Student: How does a binder hold a site that combines a strand, whose backbone needs hydrogen-bond partners, with helices bearing greasy and charged side chains? The target is KefF, the oxidoreductase of the glutathione-regulated potassium-efflux system in Gammaproteobacteria.

Its sequence is: IQGASLLIVWQHPMQWYSIPPLLKLWIDKVFSHGWAYGHGGTALHGKHLLWAVTTGGGESHFEIGAHPGFDVLSQPLQATAIYCGLNWLPPFAMHCTFICDDETLEGQARHYKQRLLEWQEAHHG

The starting minibinder, of 94 residues, is: MARRLLDDLDSALPAISTEELLALLRAQYGGPPPNEIIAVAVVRPNGSMRVPVPGPRSERARRAAGLTPRERRADRAAARFVRVLDEERRRGRR

Predicted complex (target, then binder):
Amino acid sequence: IQGASLLIVWQHPMQWYSIPPLLKLWIDKVFSHGWAYGHGGTALHGKHLLWAVTTGGGESHFEIGAHPGFDVLSQPLQATAIYCGLNWLPPFAMHCTFICDDETLEGQARHYKQRLLEWQEAHHG
Amino acid sequence: MARRLLDDLDSALPAISTEELLALLRAQYGGPPPNEIIAVAVVRPNGSMRVPVPGPRSERARRAAGLTPRERRADRAAARFVRVLDEERRRGRR
């Protein structure tokens, strides 16, 4: 299958190492049997997914050691994406939102925008 | 689904608005959702984008929800990222 040129972005704050209820409901209602997965469910095949998450605490909270690494926390969403045939992109994460100043926040917002534009440039066609 | 739906942004994904999601949550859980800061965007290479984006919370709404000062800062940061998606949606709209 040729790479389909569509990107789905799931953007949310981290809540208890997971997604907020509204995002979960969106996934449950939209990713339906026979459309997103299951028999005949190929609508998402070849499309791309970006997980875009903010965390209140610092990046070291997710480093190897006493806590799960950040990549471990992505696994339920990544498994969902792969099961539906989506290409999982490296996530975009902003940490330390409890204490970020405006300059840092705007810099991260520019990087997020750049990430979207880079995807668009790489997949136009 | 028709083949047309797979080739169209609005047809490639079932359309559900933020208002519909909130109505489902209210029906399922008896009240407004505890956190409204999410976005789902569907992005095309040509810049077209559809985003069911909730409106930003005012500082009054953040305080009324009982958020501490650091929680309000985190909420504003998440909202800023939702605005990135909304800004890109407007730039690509036909």

Tutor: All structures and outcomes here are predicted, and none is measured. The binder pairs its strand residues Ala39, Ala41 and Val43 with the backbone of target Gln11, Val9 and Leu7. Its second helix covers target Leu22 and Leu25, while its fourth lies along the target helix bearing Tyr112. Each candidate is built on, and compared with, the best design so far, the incumbent.

Student: What comes of Ala39Leu in the strand with Leu85Ile in the fourth helix?

Tutor: That candidate scores below the incumbent. Leu39 keeps its backbone bond to target Gln11 and adds side-chain contact, while Ile85 reaches target Leu116 as well as Tyr112. However, binder Ala41, Ala78 and Phe81 lose packing against target Val9, Pro13 and Gln11, respectively. The new shapes may unsettle their neighbours, though neither change can be blamed alone.

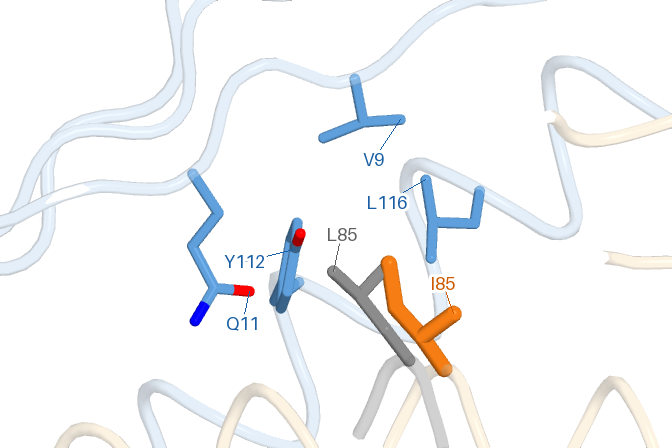
Leu85Ile near target Tyr112 and Leu116, with the old side chain gray, the new one orange and target residues blue. Each close-up shows one of several predicted models, with close polar atoms joined by dashes; only those that persist from model to model count as bonds in the text.

Student: And Phe81Leu, in the fourth helix?

Tutor: It is predicted to bind more tightly. Phenylalanine touches a broad patch of the target, including polar Gln11, Thr54 and Gln108. Leucine keeps only Met94, Ala109 and Tyr112 of that patch, and binder Ala78 gains a backbone hydrogen bond to target Gln11. A smaller hydrophobic group may let the helix seat better. Leu81 is carried forward.

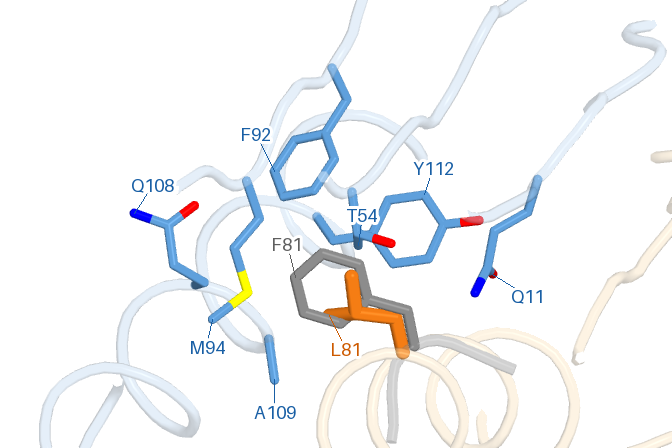
Phe81Leu among target Gln11, Met94, Ala109 and Tyr112.

Student: What about Leu25Tyr in the second helix, together with Leu85Ala?

Tutor: The pair scores level with the incumbent, and in a tie the incumbent stays. Tyrosine adds target Leu25 to the existing contacts with Pro21 and Leu22. Ala85 gives up target Tyr112 and only grazes Leu116, while binder Arg91 approaches the similarly charged target Lys113. Gains and losses may cancel, or both may be small.

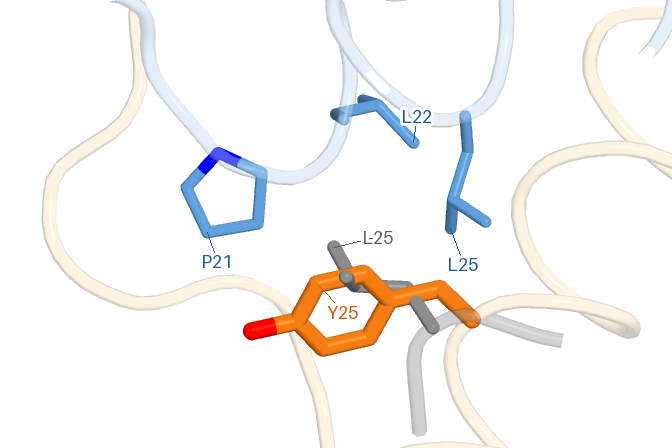
Leu25Tyr beside target Pro21, Leu22 and Leu25.

Student: How does Ile38Val fare, in the loop before the strand?

Tutor: It is predicted to be tolerated, without advantage. Valine, one carbon smaller, loses target His12 but still rests against Pro20, Leu22 and Leu23. Keeping that hydrophobic cluster covered seems sufficient.

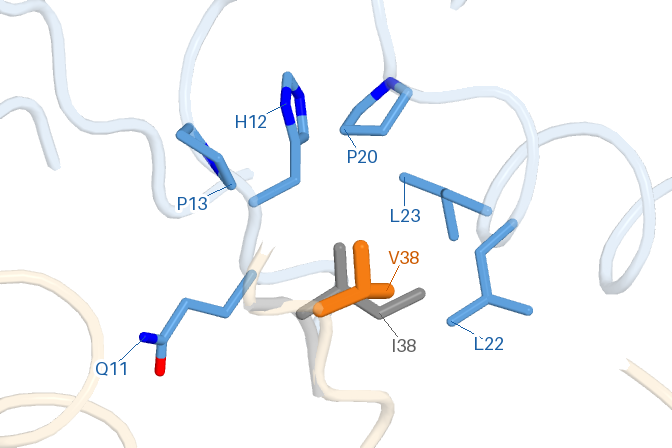
Ile38Val with target His12, Pro20, Leu22 and Leu23.

Student: Suppose two loop prolines change, Pro45Leu and Pro52Ile?

Tutor: Predicted binding is about the same. Leu45 meets target Ser5, Trp119 and His123, just as proline does. Ile52 makes fuller contact with target Trp26, but binder Val43 slips off target Trp119. Neither proline ring appears essential.

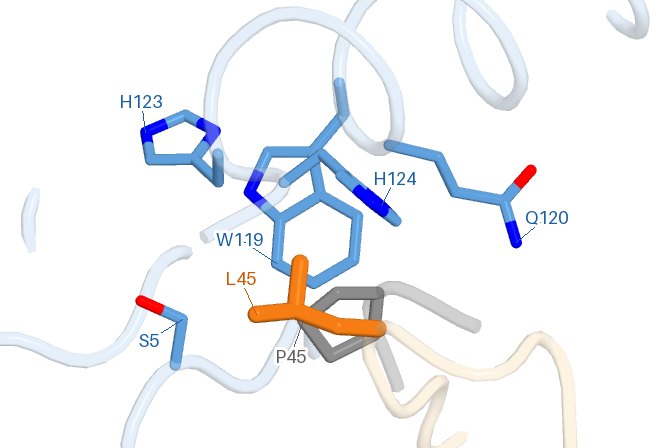
Pro45Leu near target Ser5, Trp119 and His123.

Student: What does Val40Pro do in the strand?

Tutor: It is predicted to be severely damaging. Valine lies against target Trp10 and Trp26, whereas with proline the binder cannot be placed reliably, so there are no new contacts to read. Proline lacks an amide hydrogen and restricts the backbone, which probably distorts the strand between two residues that pair with the target.

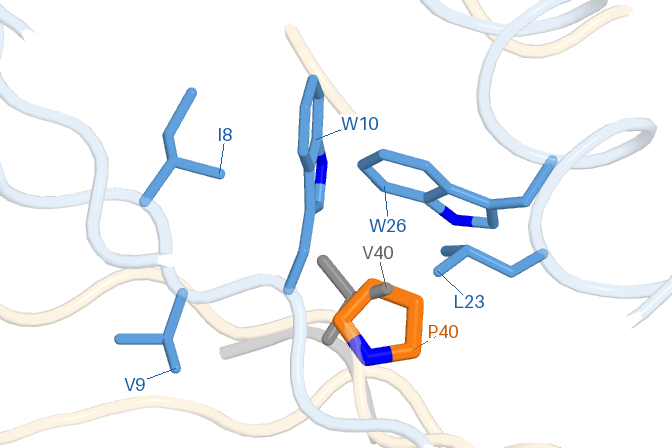
Val40Pro with target Val9, Trp10 and Trp26.

Student: And Val43Leu in the strand, with Pro54Phe in a loop?

Tutor: This candidate scores above the incumbent, and both changes are kept. Leu43 preserves the backbone bond to target Leu7 and the contacts with Leu7, Trp119 and Gln120, and extends to Leu116. Phe54 settles on target Leu22, which proline hardly reaches. Either could help by burying more hydrophobic surface, and this comparison cannot separate them.

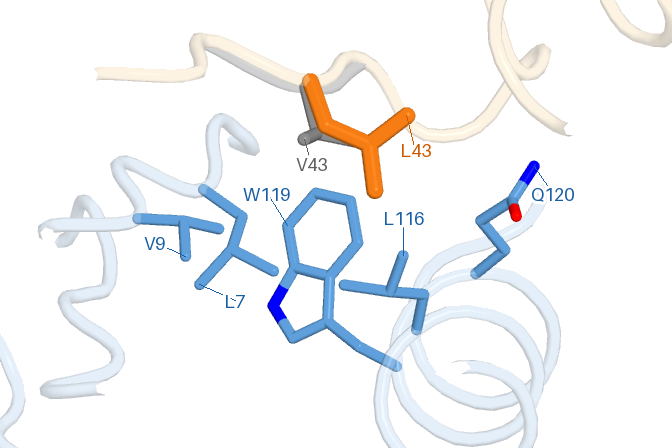
Val43Leu among target Leu7, Leu116, Trp119 and Gln120.

Student: What happens with Val82Gly in the fourth helix?

Tutor: The result is a tie. Valine only brushes target Gln11, and glycine makes a backbone hydrogen bond to it, while small contacts elsewhere come and go. Glycine usually costs a helix some stability, but there is little interface packing to lose here.

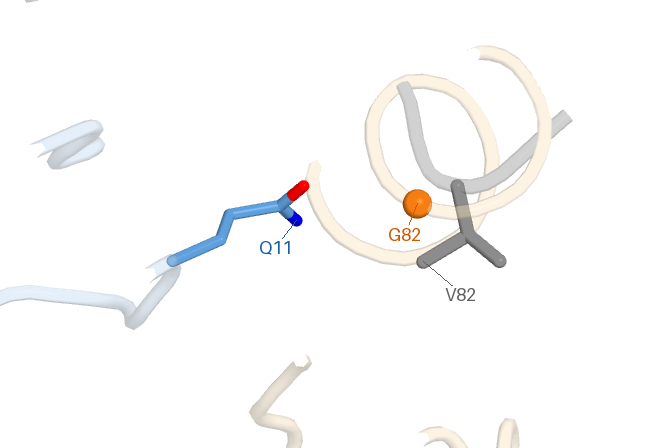
Val82Gly beside target Gln11.

Student: What if Leu25Tyr is paired with the loop change Glu36Arg?

Tutor: Together they are predicted to be advantageous, and they join the incumbent. Tyr25 touches target Pro21, Leu22 and Leu25, as leucine does by now, and Arg36 touches target Pro13, as glutamate does. Elsewhere, binder Leu13 gains target Trp26 and binder Pro14 gains target Trp35. The local contacts don't explain the gain. The earlier tie involving Tyr25 has a different partner change and background, so it cannot establish that arginine is responsible.

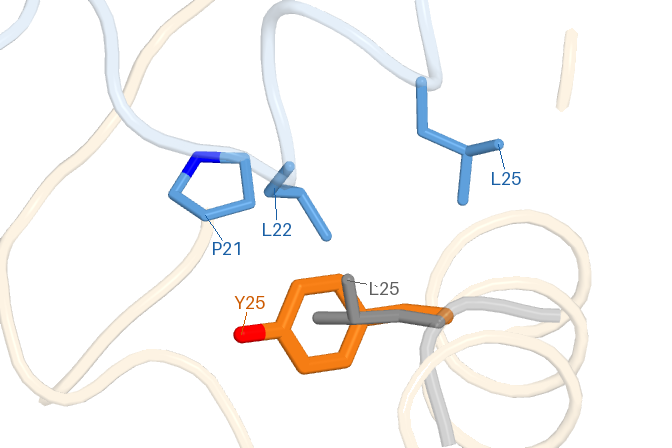
Leu25Tyr against target Pro21, Leu22 and Leu25.

Student: How about Leu13Met, in the loop after the first helix?

Tutor: It scores alongside the incumbent. Methionine keeps target Trp26 and Trp35 and trades Ile8 for Val30, apparently an even exchange of one hydrophobic contact for another.

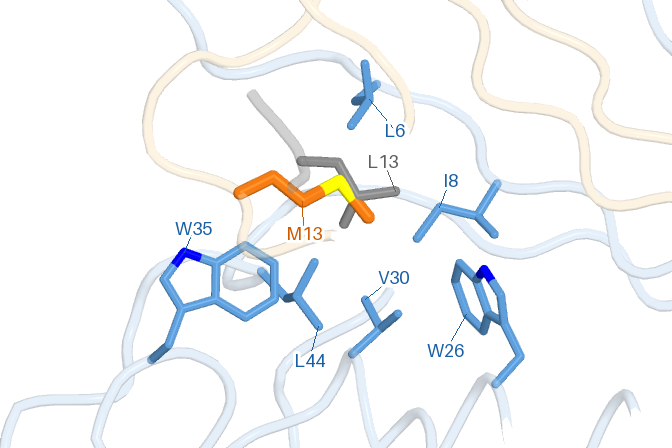
Leu13Met with target Ile8, Trp26, Val30 and Trp35.

Student: And Leu43Gly, back in the strand?

Tutor: That is predicted to be tolerated, though Leu43 stays. Glycine loses the packing against target Leu7, Leu116, Trp119 and Gln120 but retains the backbone bond to Leu7, and binder Leu85 picks up target Leu116. The backbone seems to matter more than the side chain here. This hints, without proof, that Phe54 contributes to the earlier joint gain.

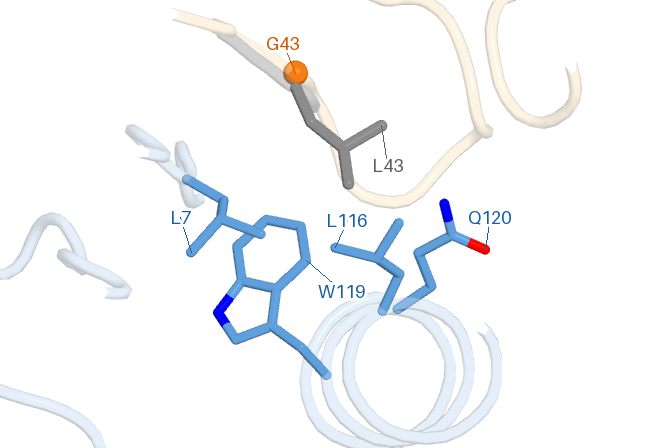
Leu43Gly near target Leu7, Leu116, Trp119 and Gln120.

Student: What follows from Leu81Glu and Arg91Lys, both in the fourth helix?

Tutor: The candidate is predicted to bind far more weakly. Leu81 sits against target Phe92, Ala109 and Tyr112, whereas glutamate meets Gln11, Met94 and Tyr112. Stripping water from a carboxylate in this largely nonpolar patch is probably costly. Lys91 also puts positive charge near target Lys113, where the incumbent's arginine has no lasting contact. Either change, or both, could be responsible.

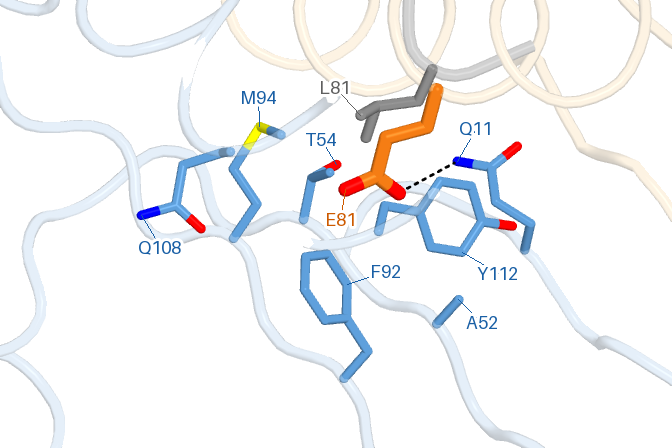
Leu81Glu among target Gln11, Phe92, Met94 and Tyr112.

Student: What about Ala12Pro in the first helix and Ala77Met in the fourth?

Tutor: Predicted binding hardly moves. Pro12 exchanges contact with target Leu6 for a backbone hydrogen bond to Trp35. Met77 adds target Met94 and Cys100 to Thr97 and Leu105, but binder Ala74 loses its backbone bond to target Thr97, perhaps offsetting the extra packing.

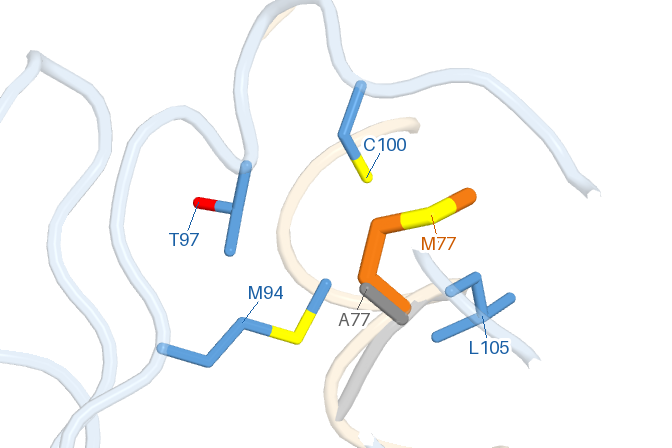
Ala77Met with target Met94, Thr97, Cys100 and Leu105.

Student: And Val40Ile in the strand, with Glu88Leu in the fourth helix?

Tutor: They score neither above nor below the incumbent to any clear degree. Ile40 keeps target Trp26 and swaps Trp10 for Leu23; like valine, it has a branched shape suited to strands. Leu88 gives up the salt bridge to target Lys113 but lies against that lysine, Leu116 and Leu117, so hydrophobic contact may stand in for charge pairing.

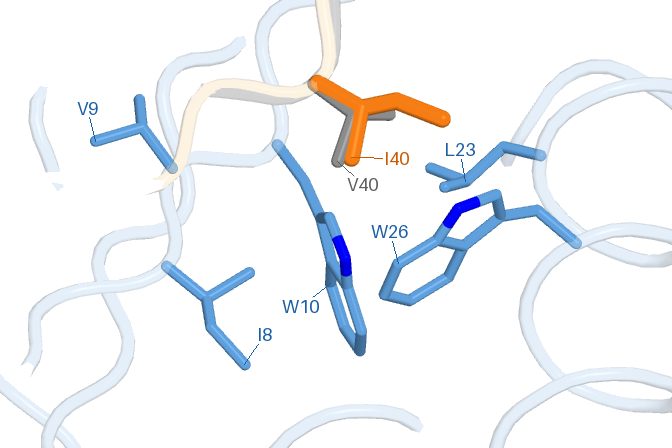
Val40Ile beside target Trp10, Leu23 and Trp26.

Student: How does Ser17Pro do, in the loop before the second helix?

Tutor: It is predicted to be neutral. Neither residue makes a persistent contact with the target, and this loop presumably accommodates proline's restricted backbone.

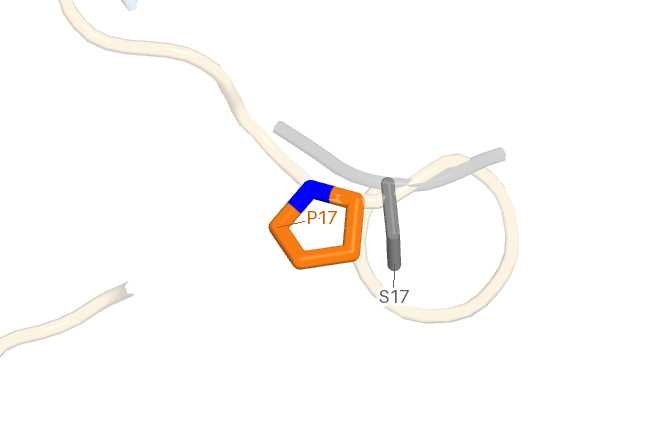
Ser17Pro, with no target residue close enough to be drawn.

Student: What of Asn46Tyr, in the loop after the strand, with Leu81Trp?

Tutor: That candidate scores far below the incumbent. Asn46 only skims target Gln120, while Leu81 fits against target Phe92, Ala109 and Tyr112. The variant has no dependable bound arrangement. Tryptophan may be too bulky, consistent with leucine scoring above phenylalanine, but Tyr46 cannot be cleared of blame.

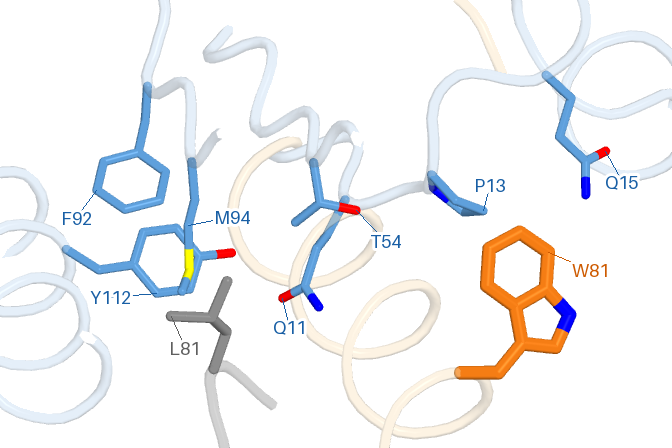
Leu81Trp laid onto the earlier design's pose, near target Gln11, Phe92, Met94 and Tyr112.

Student: And Ala78His with Arg91Met, along the fourth helix?

Tutor: The pair is predicted to bind more weakly. His78 keeps the backbone bond to target Gln11 and adds packing with Gln11, His12 and Pro13, while position 91 stays clear of the target. Elsewhere, binder Leu13, Tyr29 and Phe54 lose target Trp26, Pro21 and Leu22, respectively. Histidine may shift the binder's seating, although its effect isn't isolated.

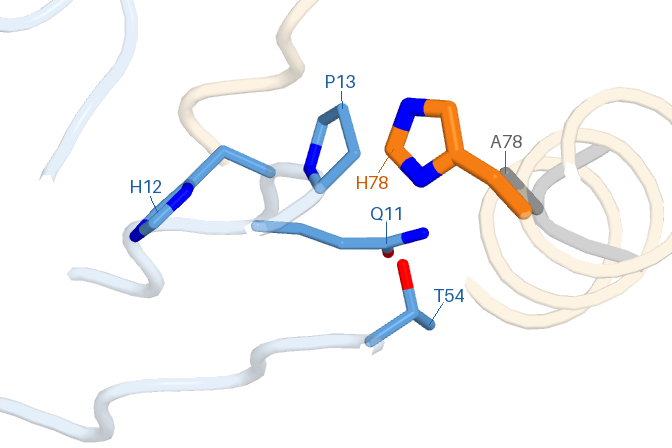
Ala78His beside target Gln11, His12 and Pro13.

Student: What do Leu13Glu in the loop and Ala41Ile in the strand give?

Tutor: They are predicted to be tolerated, with no gain. Glu13 leaves target Ile8, Trp26 and Trp35 for Leu6, while the binder's own Leu6 takes up target Trp35, perhaps compensating. Ile41 keeps alanine's backbone bond and contact with target Val9.

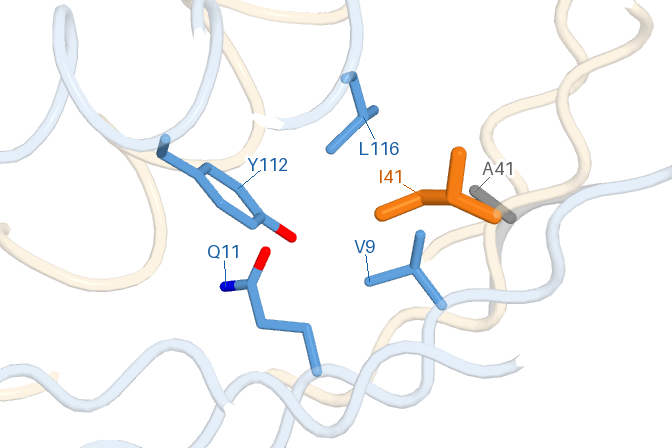
Ala41Ile near target Val9, Tyr112 and Leu116.

Student: How about the strand neighbours Val42Tyr and Leu43Val?

Tutor: This candidate ties with the incumbent. Position 42 moves from target Leu6 to Trp26, which tyrosine both touches and hydrogen-bonds. Val43 keeps its backbone bond to target Leu7 but loses Leu116, which binder Leu85 then covers. Again the strand seems to accept different side chains while its pairing holds.

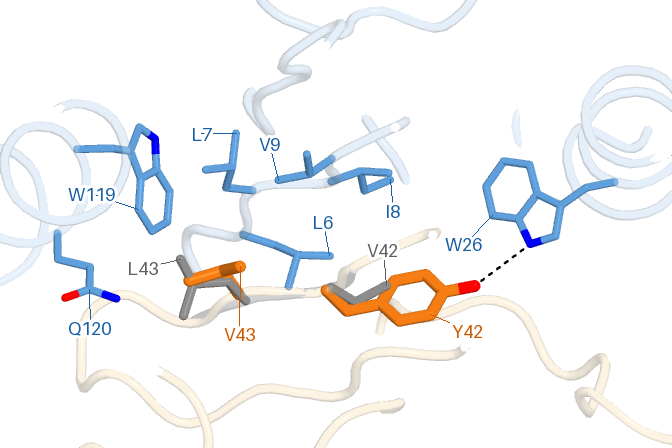
Leu43Val and Val42Tyr with target Leu6, Leu7, Trp26 and Trp119.

Student: Which design is best overall?

Tutor: The one carrying Phe81Leu, Val43Leu, Pro54Phe, Leu25Tyr and Glu36Arg. It scores far above the start, and its interface is predicted with confidence.

Its sequence is: MARRLLDDLDSALPAISTEELLALYRAQYGGPPPNRIIAVAVLRPNGSMRVPVFGPRSERARRAAGLTPRERRADRAAARLVRVLDEERRRGRR

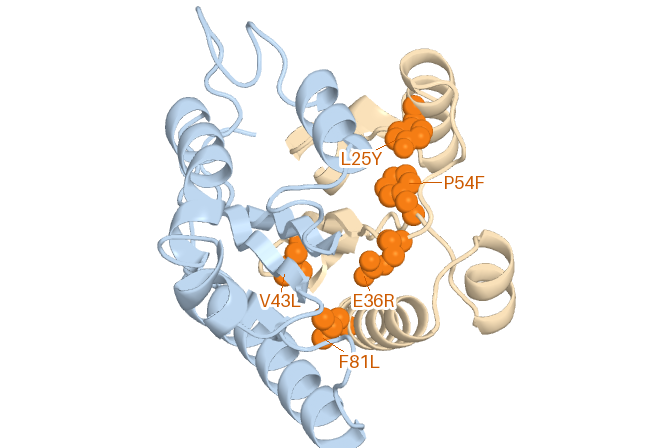
The final complex, with the target pale blue, the binder pale orange and side chains that differ from the start as orange spheres.

Student: So what does this target want from a binder?

Tutor: The predictions favor a regular strand, with binder positions 39, 41 and 43 bonded to the backbone of target Gln11, Val9 and Leu7, and valine or isoleucine at 40 against target Trp26. They favor a medium hydrophobic side chain at binder 81, facing target Ala109 and Tyr112; leucine there is the only gain traced to a single change. Around target Leu22 they favor hydrophobic or aromatic cover from binder 21, 25, 38 and 54, though Tyr25, Phe54 and Arg36 are supported only as parts of pairs. Binder Arg80 and Glu88 form salt bridges with target Glu106 and Lys113, and the latter bridge appears replaceable.

The predictions argue against proline at binder 40 and, less certainly because the changes come in pairs, against charge or great bulk at 81 and larger residues at 39 and 78, beside target Gln11.